The binder covered a surface of a bacterial nuclear transport factor 2 family protein made up of helices and adjoining loops. This surface included a phenylalanine flanked by aspartates, a charged loop leading into a helix rich in small residues, and the largely nonpolar C-terminus.

Target sequence: MTDKLQTQLERWHKFVATKDFDILDELLADDVKFHSPFVWKPKEGKATAVGYLSAATTVFVDFAYQREFIAEHDWALEFTARVGELTVKGIDLIRFNDAGEIEDFEVMVRPANALQALGAEMRRRLAERGVL

Starting 93-residue minibinder: NGAEEALRRFAKRNRGRIVRLIIDDPDNAVLYFLLRLLTIKQFRAGVRAHAEKVGQTEAEVRQALHDAISKASVLSDKLRQAYLDRLDEVARQ

In silico complex, binder last:
């Protein structure tokens, strides 16, 4: 693992641990593609990625990475969490551009009932904030 | 809290991108969350930043925002009107 790659991984883990979105802003490419687990079509732009990730951090409880597979430009980070009483397992697939910025971010989640609960809870929290 | 303060800093730095993305995808609910983190002055600065980037006037960008918000199916009538009122306030700056 190169020093550059190790630094990026440490910054990602620091973002996850502290929820410091300044770190996330620096890691994301301006034109990052974000693939939510709910719809096929990816969304474009770092504001969308930050919006989805900030909402998800309000819903997941006991979030922890498990197996982490790290290649030069592609990471596969398995995670566990809870949504209410439901156990969630997912994977974050992260791709970097040549400048070392995240250009593609994809989340997959199982099982189906946990995915449905995640979507419902994210919508509920946005409604509580008066966004929807 | 610390995460919310970081999100406000993020929204301020990215105000032009937030404006652009609402115009391009007005049913993307998370963008309205970020828009609410902006003050009126910051929202106007986002309109200006986008206008400069795409070679339009601020009035043209405000019209594009008005059209996008007006057709956004993700918004209730009450919230749609609230966002349109904020946009009208921007125009008075």
């Amino acid at each position: 693992m190169t020093d550059k790659l190790q630094t990026q991984l440490e910054r990602w883990h620091k973002f996850v641990a502290t929820k410091d979105f300044d770190i996330l802003d620096e890691l994301l490419a301006d034109d990052v593609k974000f693939h939510s687990p709910f719809v096929w079509k990816p969304k474009e732009g770092k504001a969308t990625a930050v919006g989805y990730l900030s909402a998800a951090t309000t819903v997941f409880v006991d979030f922890a990475y498990q197996r982490e597979f790290i290649a030069e430009h592609d990471w596969a980070l398995e995670f566990t969490a809870r949504v209410g009483e439901l156990t969630v397992k997912g994977i974050d697939l992260i791709r970097f551009n040549d400048a070392g910025e995240i250009e593609d971010f994809e989340v997959m989640v199982r099982p189906a009932n946990a995915l449905q609960a995640l979507g419902a809870e994210m919508r509920r929290r946005l409604a509580e904030r008066g966004v929807l | 809290n610390g995460a919310e303060e970081a999100l406000r800093r993020f929204a301020k730095r990215n105000r032009g991108r937030i404006v652009r993305l609402i115009i391009d995808d007005p049913d993307n609910a998370v963008l309205y969350f970020l828009l609410r983190l902006l003050t009126i002055k910051q929202f106007r600065a986002g309109v200006r930043a986008h206008a400069e980037k795409v070679g339009q006037t601020e009035a043209e960008v405000r019209q594009a925002l008005h059209d996008a918000i007006s057709k956004a199916s993700v918004l209730s009538d009450k919230l749609r009107q609230a966002y349109l009122d904020r946009l009208d306030e921007v125009a008075r700056q």

All structures and binding outcomes were computed predictions, with no experimental measurements behind them. Each mutant was made from, and compared with, the incumbent, the best design up to that point. Edited residues belong to the binder, and their contact partners to the target.

## Mutant 1: Leu7His and Arg17His

Both edits lay in binder helix 1, where Leu7 rested against target Phe21 and Ser54 and Arg17 formed a salt bridge with Asp30. The mutant was predicted to bind worse. It could not be placed reliably on the target, so neither histidine could be singled out.

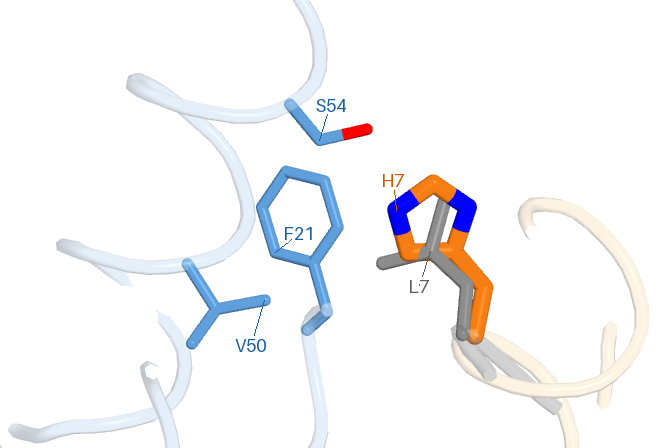
Leu7His near target Phe21, Val50 and Ser54, with the old side chain gray, the new one orange and target residues blue. Dashes in these pictures mark polar contacts in a single prediction; the text counts only contacts that most of the models share.

## Mutant 2: Asp24Lys

Asp24, at the end of helix 1, had no stable partner on the target. With lysine there, the design was predicted to bind better and became the incumbent. Lys24 formed a salt bridge with Glu44, suggesting that this acidic loop residue favored a positive neighbor. Elsewhere, binder Tyr83 gained a hydrogen bond to the Val131 backbone.

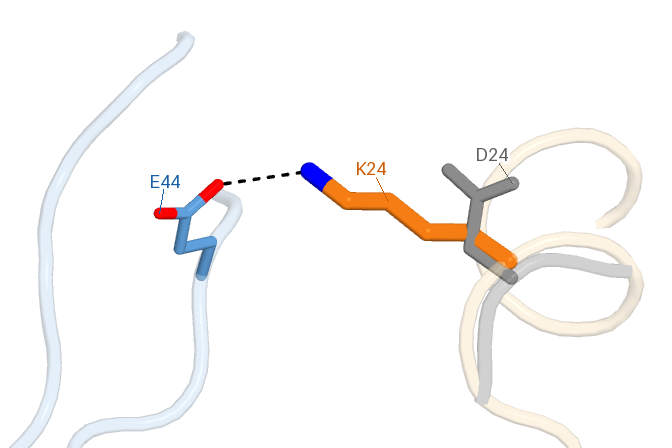
Asp24Lys beside target Glu44.

## Mutant 3: Arg17Gln

Glutamine replaced the arginine that paired with target Asp30. Predicted binding improved, and the edit was carried forward. Gln17 hydrogen-bonded to the backbones of Asp30, Lys46 and Ala47 and lay against Gly45. A shorter side chain that both donates and accepts hydrogen bonds probably suited this backbone-lined site.

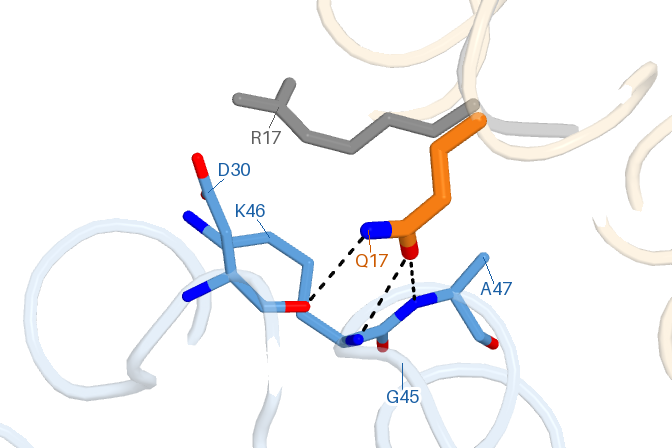
Arg17Gln among target Asp30, Gly45, Lys46 and Ala47.

## Mutant 4: Tyr83Phe

This edit removed the hydroxyl through which Tyr83, in helix 5, bonded to the target Val131 backbone. Predicted binding was essentially unchanged, and the incumbent stayed. Phe83 made no lasting contact, so the bond appeared dispensable.

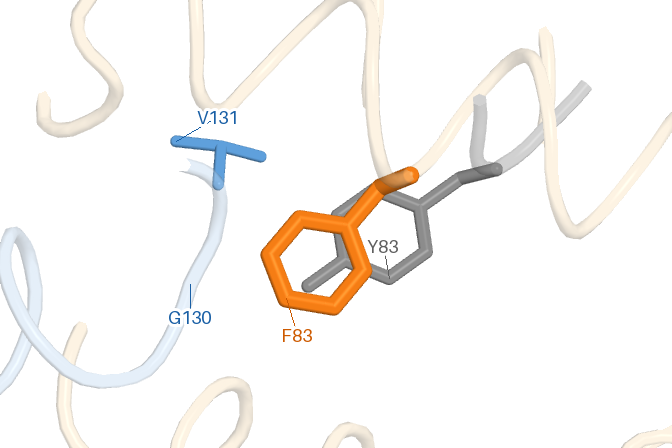
Tyr83Phe near target Gly130 and Val131.

## Mutant 5: Leu7Ser

Serine replaced the leucine lying against target Phe21 and Ser54. The mutant was predicted to bind far worse and was dropped. Ser7 only grazed both residues, consistent with a need for a well-fitted nonpolar side chain beside the aromatic ring.

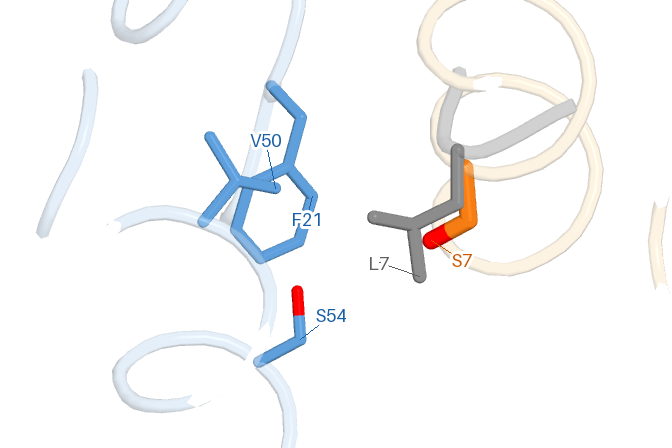
Leu7Ser near target Phe21, Val50 and Ser54.

## Mutant 6: Leu79Phe

Leu79, in helix 5, touched Gly130 and Leu132 of the target's tail. Phenylalanine there was predicted to bind about equally well and was not adopted. It kept both contacts and added Val131, but leucine apparently supplied enough nonpolar surface already.

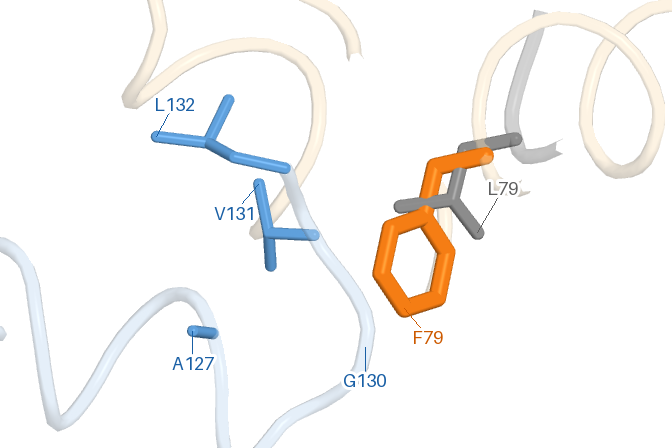
Leu79Phe with target Ala127, Gly130, Val131 and Leu132.

## Mutant 7: Ala6Gln and Phe33Ala

Ala6, in helix 1, contacted target Phe21, while Phe33, in helix 2, met Leu126, Arg129 and Val131. The pair left predicted binding level, and the incumbent stood. Gln6 hydrogen-bonded to Asp20 and the Phe21 backbone, whereas Ala33 retained only Val131. A gain may have offset a loss, or both may have mattered little.

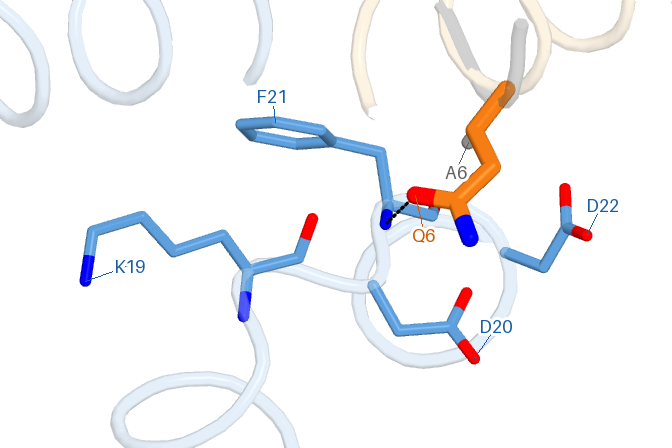
Ala6Gln beside target Lys19, Asp20, Phe21 and Asp22.

## Mutant 8: Arg36Ala

Arg36, in helix 2, bonded to the backbones of target Arg129 and Gly130 and leaned on Gly130 and Val131. Shortening it made little difference to predicted binding, and the edit was not kept. Ala36 touched only Arg129, suggesting that the lost bonds had offered little advantage over bonds to water.

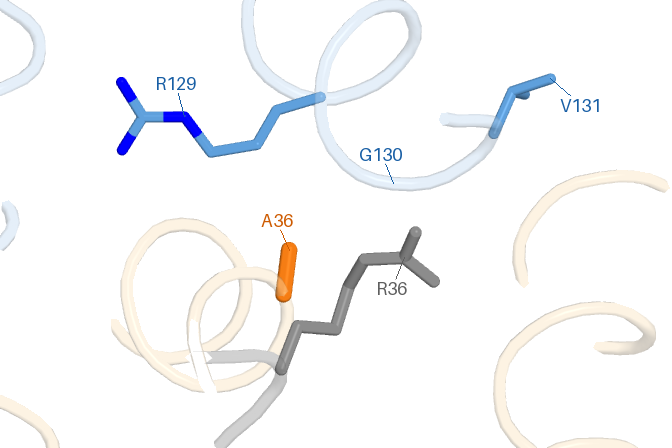
Arg36Ala near target Arg129, Gly130 and Val131.

## Mutant 9: Asn14Asp

Asn14, in helix 1, hydrogen-bonded to target Asp25 and touched Lys46. The aspartate mutant was predicted to bind worse, so asparagine remained. Asp14 lost the bond and scarcely reached Lys46 and Ala47. Exchanging a neutral hydrogen-bond donor for a negative charge was probably unfavorable beside the target's carboxylate.

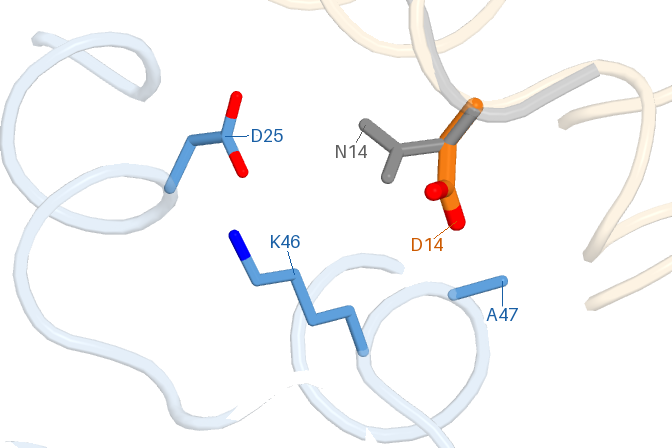
Asn14Asp with target Asp25, Lys46 and Ala47.

## Mutant 10: Ala6Ser and Phe33Arg

Serine replaced the alanine on target Phe21, and arginine replaced the phenylalanine on Leu126, Arg129 and Val131. This mutant was predicted to bind better and took over as incumbent. Ser6 hydrogen-bonded to the Lys19 and Phe21 backbones while touching Asp20 and Phe21. Arg33 bonded to the side chain and backbone of Ser54 and lay along Ala55 and Leu126. Both added polar bonds while retaining some packing, a plausible source of the gain, but their contributions were not separated.

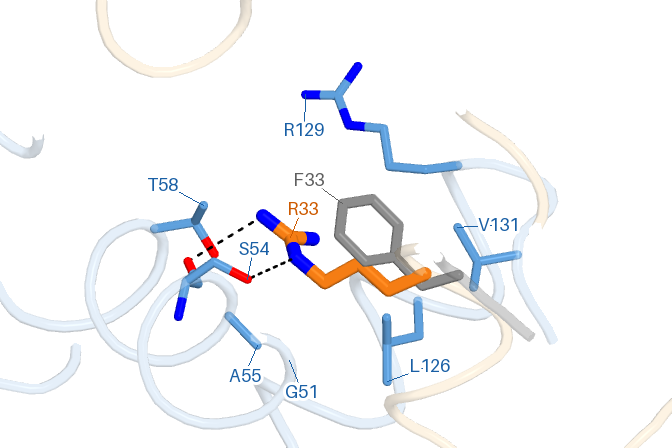
Phe33Arg amid target residues including Ser54, Ala55, Leu126, Arg129 and Val131.

## Mutant 11: Ile18Leu and Arg36Ala

Ile18, in helix 1, only brushed target Ala47, and Arg36 now contacted just Val131. No appreciable change in binding was predicted, and neither edit was retained. Leu18 and Ala36 made only glancing contact with the same partners, suggesting that both positions were peripheral.

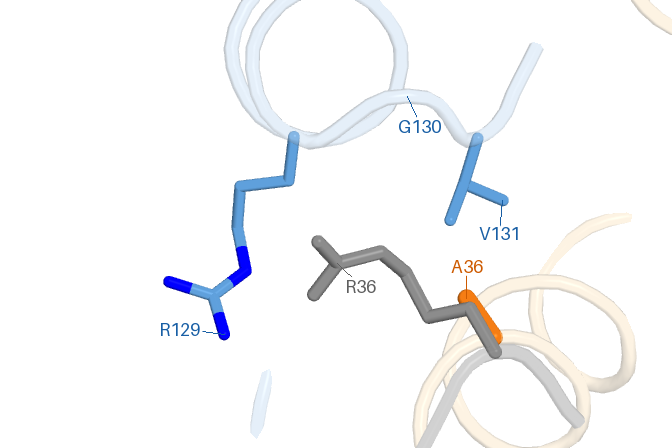
Arg36Ala beside target Arg129, Gly130 and Val131.

## Mutant 12: Ala29Gly and Tyr83Glu

Ala29, in helix 2, sat against target Leu132, and Tyr83 bonded to the Val131 backbone. The mutant was predicted to bind much like the incumbent, which remained. Gly29 only skimmed Leu126, and Glu83 had no consistent partner. New contacts from binder Arg36 and Leu79 to target Leu126 and Ala127 may have compensated.

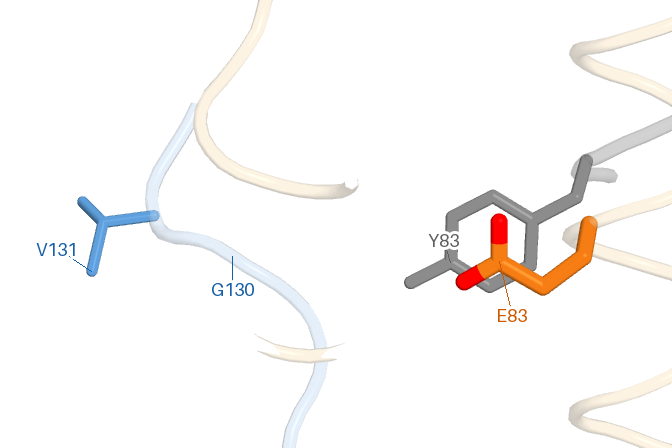
Tyr83Glu near target Gly130 and Val131.

## Mutant 13: Ala3Gly and Leu7Arg

In helix 1, Ala3 touched target Lys19, and Leu7 met Phe21 and Ser54. Far worse binding was predicted, and both edits were discarded. Gly3 made little contact, Arg7 kept only Phe21, and binder Asn14 and Arg33 lost hydrogen bonds to target Asp25 and Ser54. Given the Leu7Ser result, losing leucine was the likelier cause, although glycine may also have loosened the helix.

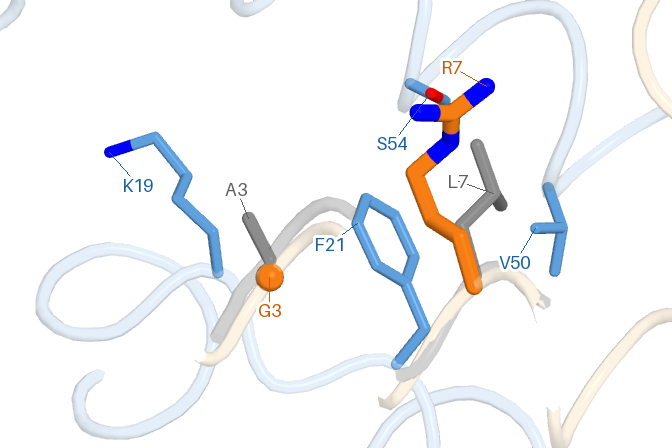
Leu7Arg and Ala3Gly with target Lys19, Phe21, Val50 and Ser54.

## Mutant 14: Leu7Tyr and Asp25Ser

Leu7 contacted target Phe21 and Ser54, while the binder's own Asp25, in a loop, paired with Lys43. The double mutant was predicted to bind far worse and was set aside. Tyr7 kept both contacts and added Val50, but Ser25 lost the salt bridge. A poor fit of the bulkier ring, the missing charge pair, or both could have been responsible.

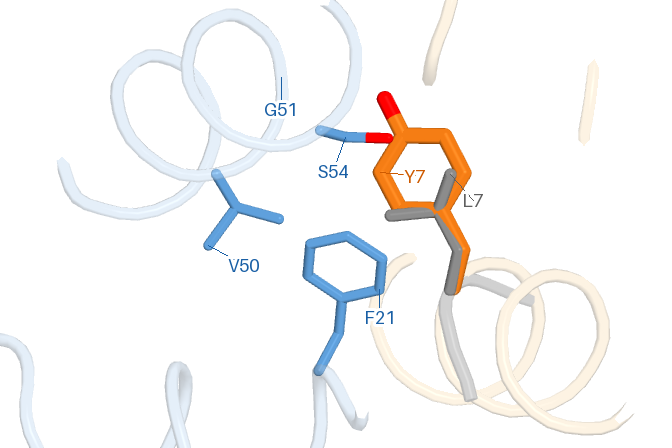
Leu7Tyr against target Phe21, Val50, Gly51 and Ser54.

## Mutant 15: Leu34Tyr

Leu34, in helix 2, covered target Ala47 and Gly51. Tyrosine left predicted binding about where it was, and leucine stayed. Tyr34 hydrogen-bonded to both backbones, but binder Arg33 lost a bond to Ser54 and its contact with Leu126, possibly cancelling any benefit.

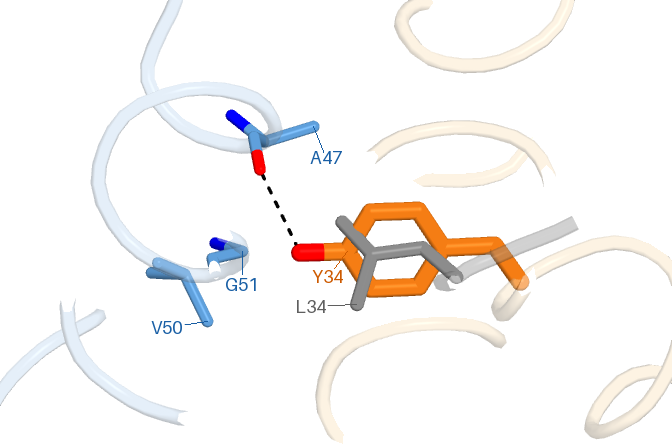
Leu34Tyr near target Ala47, Val50 and Gly51.

## Mutant 16: Asn14Lys and Leu31Thr

Asn14 bonded to target Asp25, and Leu31, in helix 2, rested on Ala47. Together the edits made predicted binding far worse, and the incumbent held. Lys14 placed its positive charge close to target Lys46, and Thr31 lost steady contact. Binder Gln17 also lost two backbone bonds, and binder Lys24 its salt bridge. Repulsion may have disturbed this polar network, though the lost leucine packing could also have contributed.

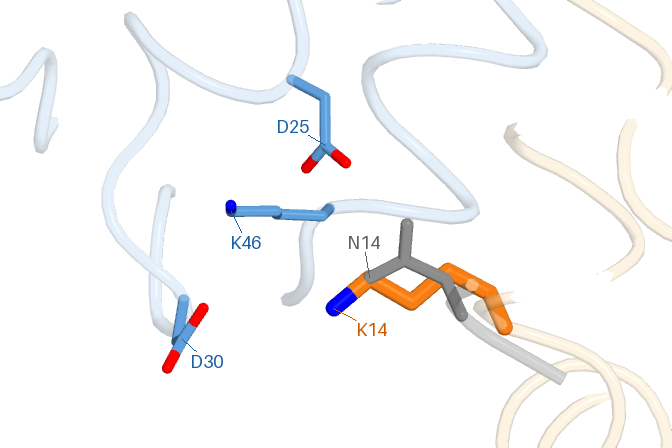
Asn14Lys among target Asp25, Asp30 and Lys46.

## Mutant 17: Arg13Lys

Arg13, in helix 1, formed salt bridges with target Asp22 and Asp25. The lysine mutant was predicted to bind comparably and was not adopted. Lys13 kept only the bridge to target Asp25, so one charge pair seemed sufficient.

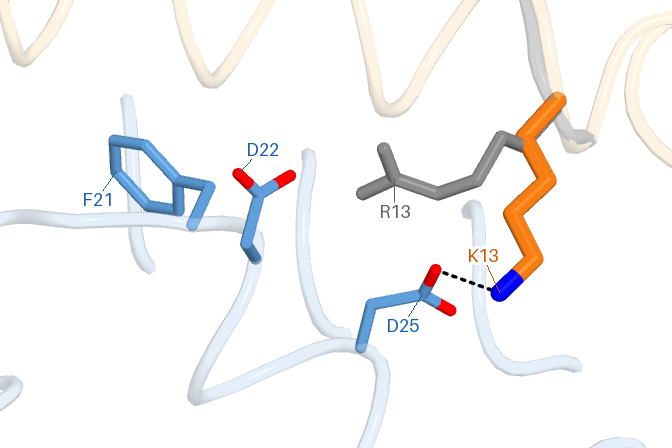
Arg13Lys beside target Phe21, Asp22 and Asp25.

## Final design and target preferences

The best design was mutant 10, carrying Ala6Ser, Arg17Gln, Asp24Lys and Phe33Arg. It was predicted to bind far better than the start, and its interface was modelled with confidence.

Final sequence: NGAEESLRRFAKRNRGQIVRLIIKDPDNAVLYRLLRLLTIKQFRAGVRAHAEKVGQTEAEVRQALHDAISKASVLSDKLRQAYLDRLDEVARQ

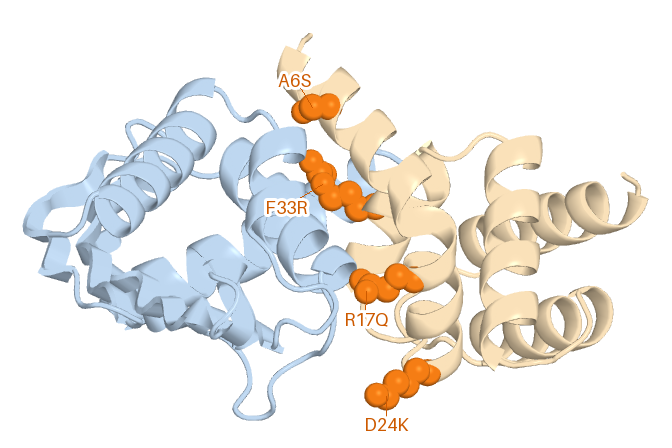
The final complex, with the target pale blue, the binder pale orange and side chains that differ from the start as orange spheres.

The predictions favored an interface anchored by binder helix 1. Leucine was preferred at position 7, against target Phe21 and Ser54. Neutral amides suited positions 14 and 17, with asparagine bonding to target Asp25 and glutamine to the backbones of Asp30, Lys46 and Ala47. A positive charge suited position 24, opposite target Glu44. Binder Ser6 and Arg33 were favored as a pair that combined hydrogen bonding with packing. Binder Arg9, Phe10, Arg20 and Val30 also lined the interface but were never varied.

The predictions argued against replacing binder Leu7 or placing either charge at position 14, between the target's acidic Asp25 and basic Lys46, although only Leu7Ser and Asn14Asp were tested alone. Binder positions 29, 36, 79 and 83, facing the target's tail, tolerated the edits tried, and extra contact there brought no predicted gain.